Target, pyridoxamine 5'-phosphate oxidase from Actinopolymorpha (possibly a single domain): MYDALTVEVLDRSECEKYLRERLLGRVVFVDSLMLAVHPVRYAVEGNYILFRTPHGAKLRAAAQRKMLAFETDHIDPGTGHGWSVVASGYAEHVTEPYEIQRLSDMVPILWSPAEGTDLVRLFIDILQGRRYRA

Starting minibinder: SRKEEIKDTALMLKVIIAIFMGDPYPSLEELQEALESPEFKEEFNRVMNMEISEILDEVQKAVDADETLSEENREAFQRMIDHVREADENL

Predicted structure:
Amino acid sequence: MYDALTVEVLDRSECEKYLRERLLGRVVFVDSLMLAVHPVRYAVEGNYILFRTPHGAKLRAAAQRKMLAFETDHIDPGTGHGWSVVASGYAEHVTEPYEIQRLSDMVPILWSPAEGTDLVRLFIDILQGRRYRA
Amino acid sequence: SRKEEIKDTALMLKVIIAIFMGDPYPSLEELQEALESPEFKEEFNRVMNMEISEILDEVQKAVDADETLSEENREAFQRMIDHVREADENL
Repeated sequence: MYDALTVEVLDRSECEKYLRERLLGRVVFVDSLMLAVHPVRYAVEGNYILFRTPHGAKLRAAAQRKMLAFETDHIDPGTGHGWSVVASGYAEHVTEPYEIQRLSDMVPILWSPAEGTDLVRLFIDILQGRRYRA
Repeated sequence: SRKEEIKDTALMLKVIIAIFMGDPYPSLEELQEALESPEFKEEFNRVMNMEISEILDEVQKAVDADETLSEENREAFQRMIDHVREADENL
């Protein structure tokens, strides 16, 4: 069966390139049997997605050695052309002072306090992307 | 509780499978709408009431059936399934 769009599965290097082209994505997680989706600003460092979370947020608790998913994309809403990348793996808080210092400028704290100050890194274990063409 | 944490992870695997292997969601907005849809919420509630081993069996079947997974991703899914199953068996 065909969709109107042609779907191409991306290799990992293409996914990594696309991840570095965006600054905003979504973290998807389950905590206490409840599904949540949070938008985050992010950066890629090595094999990690870096983002920030507020103190006391459910995302902060879920990011303590739990499995998360992350998605970002760039898709033309009129044609459906573009790409989407999903990553998943286990996340951890960055608590070692040297690492905090080294990584902080990659995800700078902006004037939006809802974004938070705690630094989280998501190990990219699963990485898959699709390119859509008509 | 420890069992709830393991179940959160099993549920997360179902969510990851839905995102990775379902119909394409061409935008973040469409993904969010799908996750908020009545159909998705009904399915999530069904799975939430399953035993952890049954959830993992469904995830395993989905992974086994997906011919588009790279070998690297298939191995990563398998490691995740095995880890959660081992944790459940050790309760």

All structures and binding effects here are computed estimates that only experiments could confirm.

## Candidate 1

Q: How does the starting design respond to F44->V + M80->V?

A: Predicted affinity falls. In helix 3, F44 rests on target L33 and L35, whereas valine only grazes L33. In helix 5, M80 spans target M67, D125 and I126, whereas valine reaches just M67. Both shorter side chains give up packing, so either could be responsible.

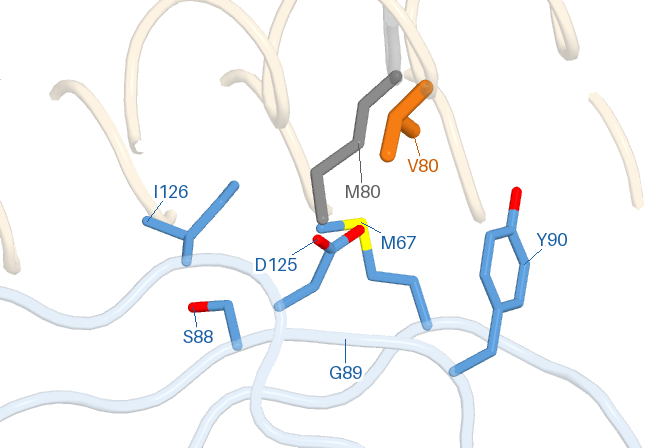
M80->V near target M67, D125 and I126, with the old side chain gray, the new one orange and target residues blue. These views use one predicted model apiece and draw its polar contacts as dashes; the text follows the consensus of the predictions, so the two can differ.

## Candidate 2

Q: What follows from K7->V + S27->Y?

A: The calculation disfavors the pair. K7 in helix 1 lies against target L33, which valine hardly reaches, and binder D8 loses a hydrogen bond to the backbone of target S32. Loop position 27 only brushes target D73 and I75 with either residue. The loosening around helix 1 may explain the result, though neither mutation is tested alone.

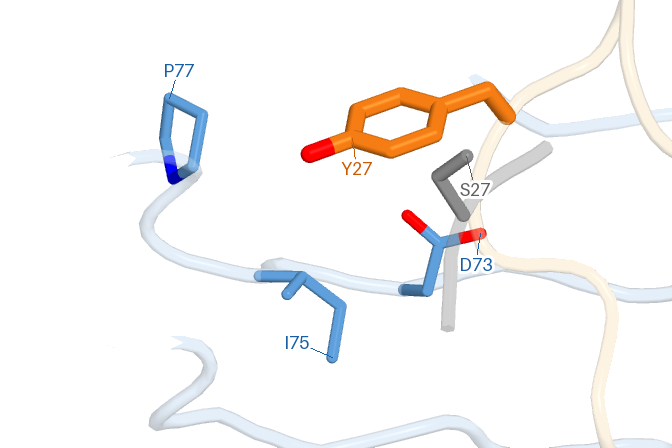
S27->Y near target D73, I75 and P77.

## Candidate 3

Q: What does M12->N do?

A: It is predicted to weaken binding. From helix 1, M12 covers a largely nonpolar strand surface made of target V28, F29, V30, M67 and A69. Asparagine hydrogen-bonds to the backbone of V30 and M67 but packs only against V30. The new bonds apparently cannot replace methionine's broad hydrophobic contact.

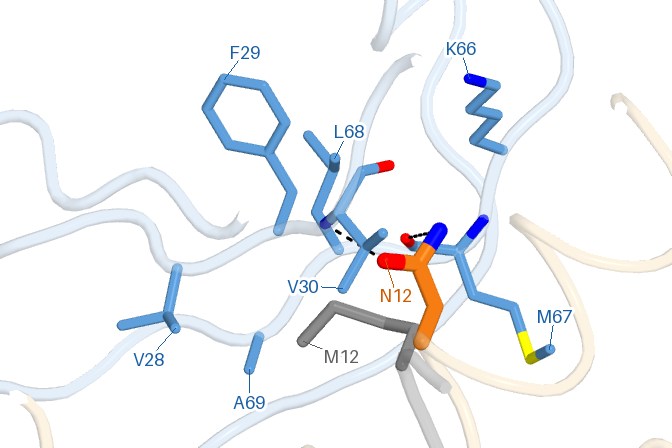
M12->N among target V28, V30, M67 and A69.

## Candidate 4

Q: How does P26->G compare with the starting design?

A: It scores above the start and becomes the working design. The loop proline sits against target I75, while glycine instead makes a backbone hydrogen bond to target Y132. Binder M80 also picks up target G89, although binder D8 loses its salt bridge to target K66. Glycine's flexibility may let the loop settle more comfortably.

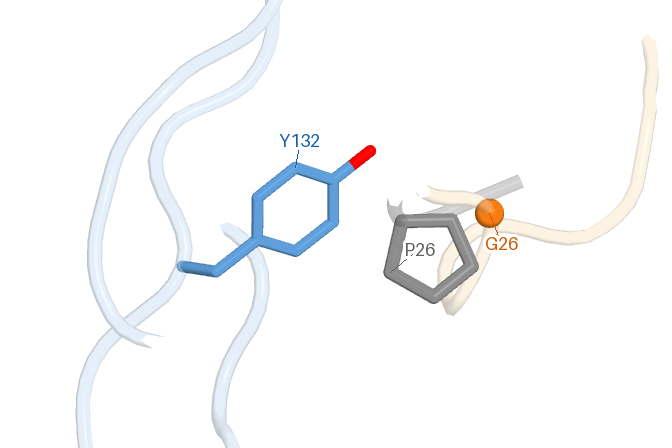
P26->G near target Y132, with the old binder overlaid on the new pose.

## Candidate 5

Q: What happens with D8->N + L28->I?

A: This candidate is expected to reduce affinity. Asparagine at position 8 removes a like-charge pairing with target D31, but also drops the packing and backbone hydrogen bond with target S32. In the loop, isoleucine keeps leucine's contact with target R26 and adds a backbone hydrogen bond to target D73. With gains and losses mixed, the contacts give no clear cause.

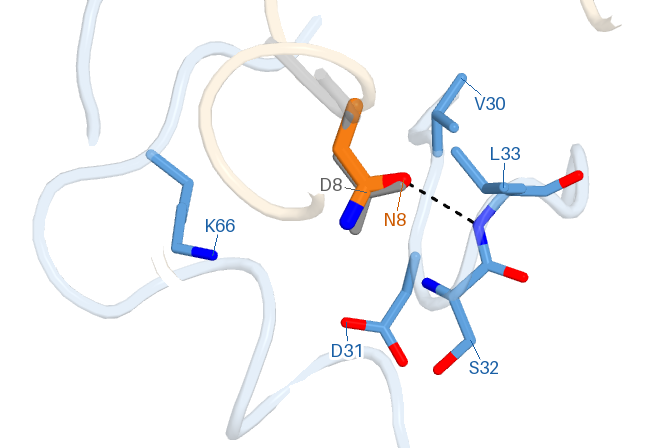
D8->N near target V30, D31, S32 and L33.

## Candidate 6

Q: How does D8->N + T9->Q fare?

A: Predicted affinity is essentially unchanged, and the working design stays. N8 again sheds both the repulsion from target D31 and the hold on target S32. Next along helix 1, T9 touches only target M67, while the longer glutamine also reaches target K66 and hydrogen-bonds to the M67 backbone. The effects may cancel, or both may be small.

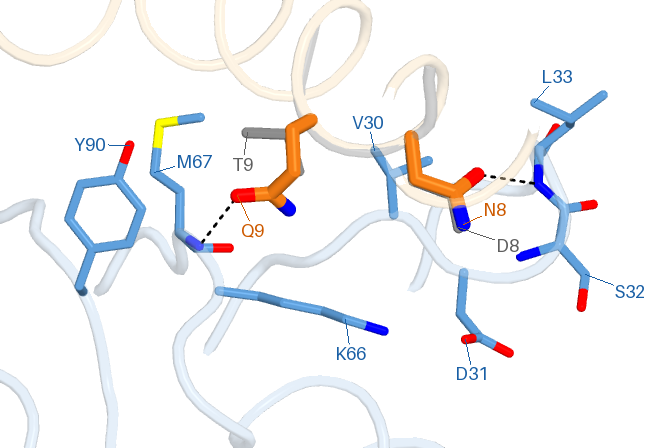
D8->N + T9->Q near target D31, S32, K66 and M67.

## Candidate 7

Q: What is the effect of L35->R in the binder?

A: It scores below the working design. This helix 2 leucine nestles against target V28 and the target's own L35. Arginine keeps only the latter contact and finds no salt bridge, so its charge is probably a poor fit for this hydrophobic patch.

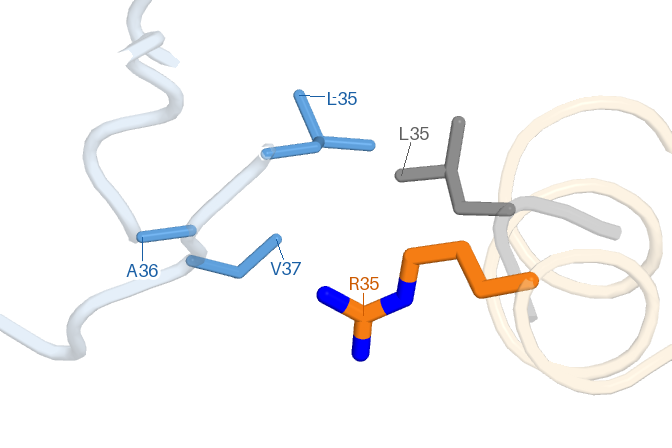
Binder L35->R near target L35, A36 and V37, with the old binder overlaid on the new pose.

## Candidate 8

Q: What comes of T9->Q + V47->A?

A: The pair is predicted to strengthen binding, and both mutations join G26 in the working design. Q9 again adds packing on target K66 and a hydrogen bond to the backbone of target M67. Position 47, in helix 3, has no lasting target contact with either residue. Glutamine offers the visible explanation, but it is never tested alone, and alanine could help indirectly through the binder's fold.

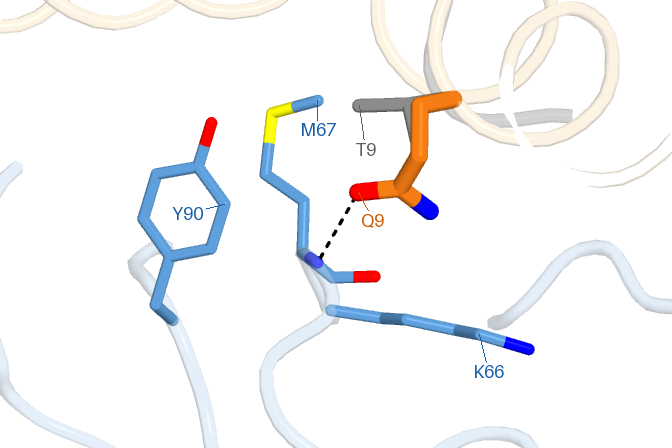
T9->Q near target K66, M67 and Y90.

## Candidate 9

Q: How does L28->V affect the working design?

A: The calculation is indifferent to it, so it is not kept. In the current pose, this loop leucine has no consistent target contact, and valine merely skims target L5, I75 and G80. A hydrogen bond from binder Q32 to target R26 disappears at no evident cost.

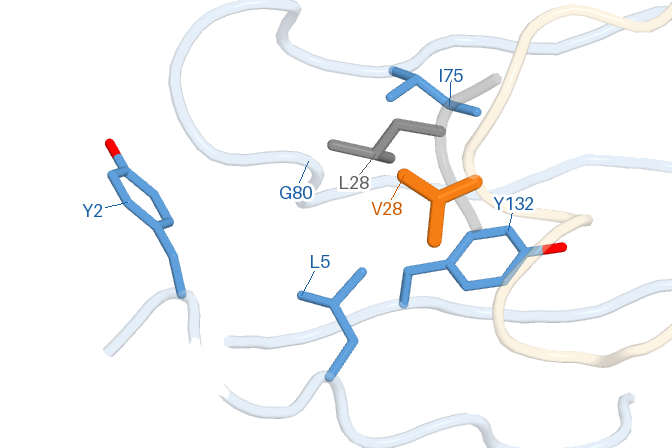
L28->V near target L5, I75 and G80.

## Candidate 10

Q: What does E72->L do?

A: It scores level with the working design, which is retained. E72 in helix 5 forms a salt bridge with target R12, a residue leucine scarcely meets. The charge pair seems to contribute little, perhaps because water competes for both partners.

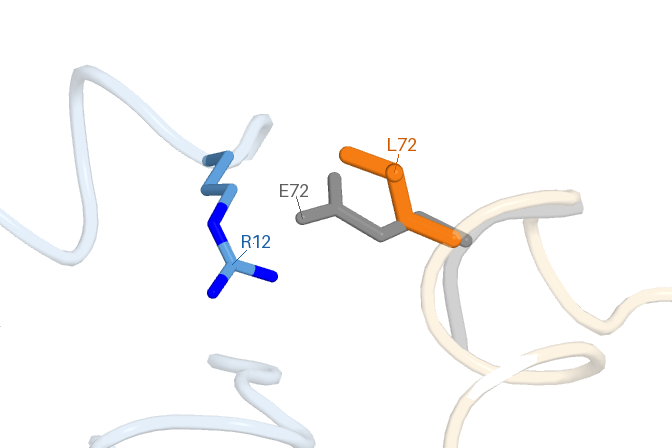
E72->L near target R12.

## Candidate 11

Q: What follows from G22->Y?

A: Predicted affinity holds steady, and the mutation is set aside. This loop position makes only glancing contact with target R130, whether glycine or tyrosine. The ring apparently finds no surface to cover.

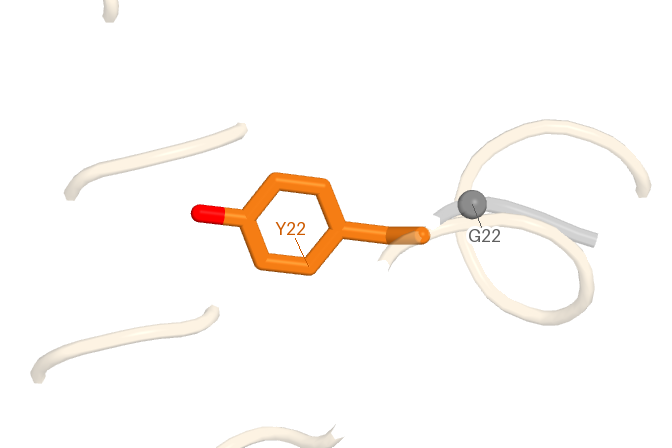
G22->Y, with no target residue close enough to be drawn.

## Candidate 12

Q: How does I16->T fare?

A: It is disfavored by the calculation. I16 in helix 1 fits against target M67 and S88, whereas the smaller, more polar threonine only grazes target A69 and S88. Nearby, binder F20 loses contact with target A87, S88 and L127. Isoleucine probably both fills this space and helps seat the phenylalanine.

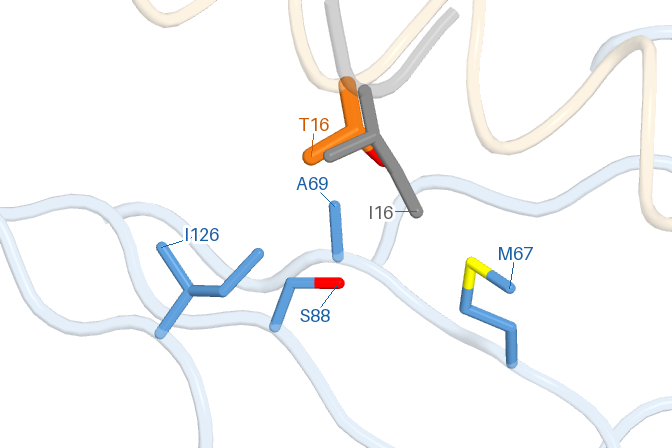
I16->T near target M67, A69, S88 and I126.

## Candidate 13

Q: What happens with L11->P + F20->L?

A: Predicted affinity falls sharply, and the pose shifts. L11 lies on target V30 and L33, contacts that proline loses entirely. F20 spreads across target V86 to S88 and I126 to Q128, while leucine packs only on V86, and the backbone hydrogen bond moves from target Q128 to R130. Proline may also distort helix 1, which carries both positions. The two effects cannot be separated here.

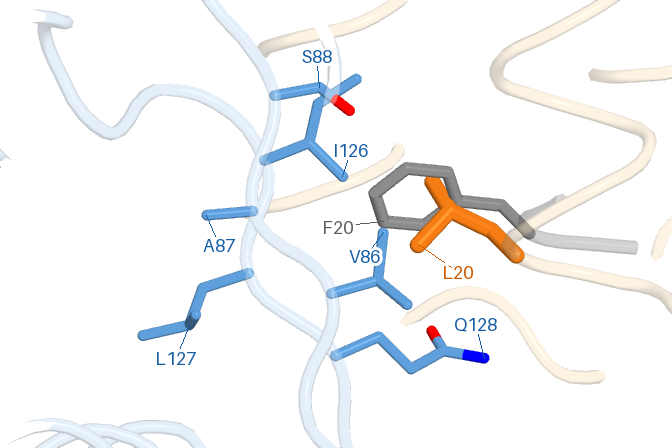
F20->L near target V86, S88, I126 and Q128.

## Candidate 14

Q: What is the effect of E30->I + F40->N?

A: Together they are expected to reduce affinity. Loop position 30 makes no stable target contact before or after. F40 in helix 3 leans on target L35, and asparagine lets go of it. Losing that nonpolar contact is the likelier cause, though the pairing leaves it unproven.

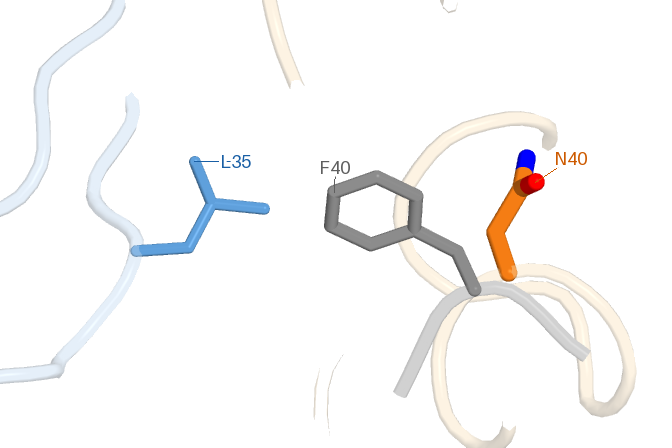
F40->N near target L35.

## Candidate 15

Q: How does M80->K compare with the working design?

A: It scores lower. Lysine keeps methionine's contacts with target M67, D125 and I126 and even forms a salt bridge with D125. However, it loses target G89, and binder I16 parts from target M67. The cost of placing a charge among nonpolar side chains plausibly outweighs the new pairing.

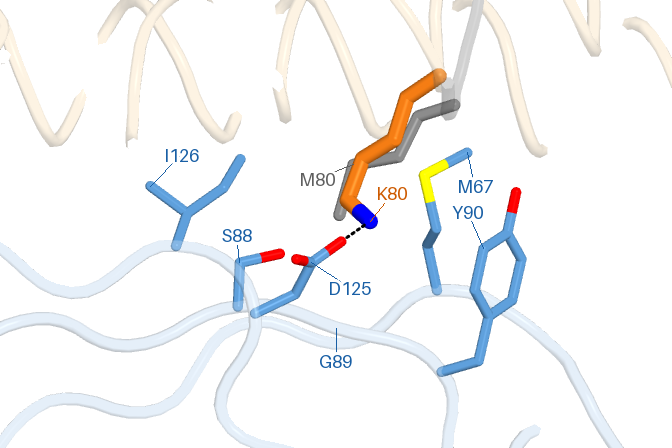
M80->K near target M67, G89, D125 and I126.

## Candidate 16

Q: What does P24->F do?

A: It leaves predicted binding much as it was and is not adopted. Proline and phenylalanine alike only brush target R130 from this loop. As at position 22, an aromatic ring adds no real packing.

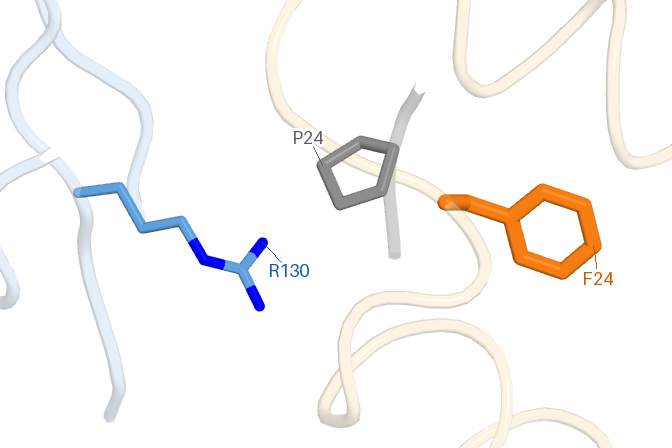
P24->F near target R130.

## Candidate 17

Q: What comes of A76->V?

A: The calculation shows no clear preference, so alanine stays. In helix 5, A76 touches target D125, and valine extends to target I126 too. Other contacts slip, including binder F20 with target L127, which may offset that modest gain.

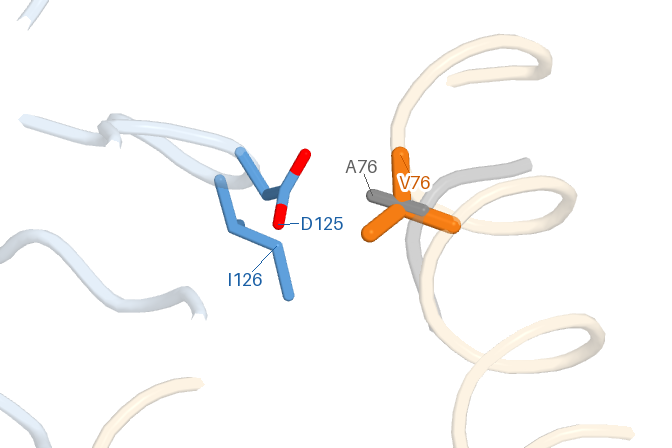
A76->V near target D125 and I126.

## Candidate 18

Q: How does L35->G in the binder fare?

A: Predicted affinity falls. Without a side chain, the position loses leucine's contacts with target V28 and L35, and glycine may also destabilize helix 2. Taken with the arginine result, this suggests that the site needs nonpolar bulk.

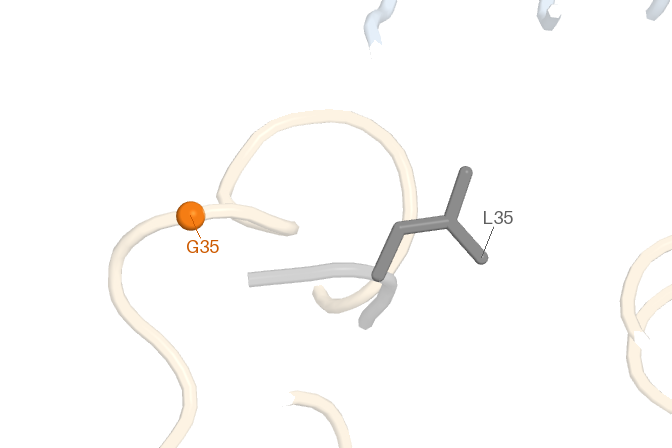
Binder L35->G, with the old binder overlaid on the new pose and no target residue close enough to be drawn.

## Candidate 19

Q: What follows from L13->N + F77->N?

A: The pair is predicted to weaken binding greatly, and the binder can no longer be placed reliably. In the working design, L13 in helix 1 meets target M67, and F77 in helix 5 meets target I126. Polar replacements could disrupt this hydrophobic packing or the binder's own core, but the uncertain pose prevents reading new contacts or singling out either mutation.

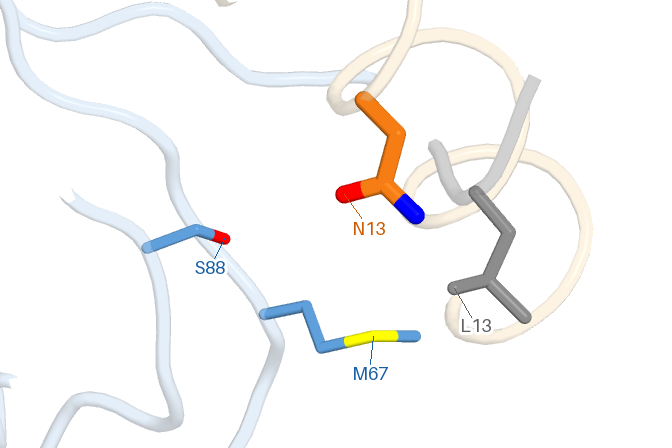
L13->N near target M67 and S88, with the variant overlaid on the earlier design's pose.

## The overall result

The best design is candidate 8, which carries T9->Q + P26->G + V47->A. It scores far above the start, with a confidently predicted interface.

Final sequence: SRKEEIKDQALMLKVIIAIFMGDPYGSLEELQEALESPEFKEEFNRAMNMEISEILDEVQKAVDADETLSEENREAFQRMIDHVREADENL

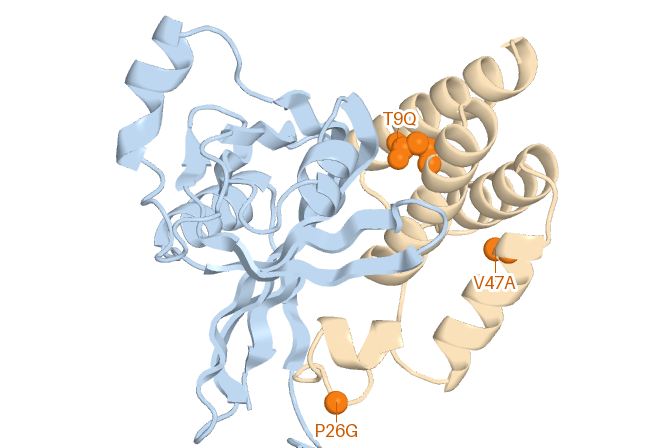
The whole final complex, with the target pale blue, the binder pale orange and side chains that differ from the start as orange spheres.

## What this target wants

The predictions favor hydrophobic side chains laid across the target's strands. Single mutations give the clearest evidence: binder M12 over target V28, V30 and M67; binder I16 against target M67 and S88; binder L35 against target V28 and L35; and binder M80 between target M67 and I126. Binder L11, L13, F20, F40, F44 and F77 extend this surface and appear worth keeping large and nonpolar, although they are changed only in pairs.

Around that core, the calculation favors glycine at binder position 26, and glutamine at 9, reaching the target M67 backbone, together with alanine at 47. The substitutions tried singly at binder positions 22, 24, 28, 72 and 76 make little predicted difference.

The predictions argue against shrinking the central side chains or making them polar or charged, even in exchange for a hydrogen bond or salt bridge. Proline within helix 1 also looks risky, and aromatic rings on loops that hardly reach the target bring no computed benefit.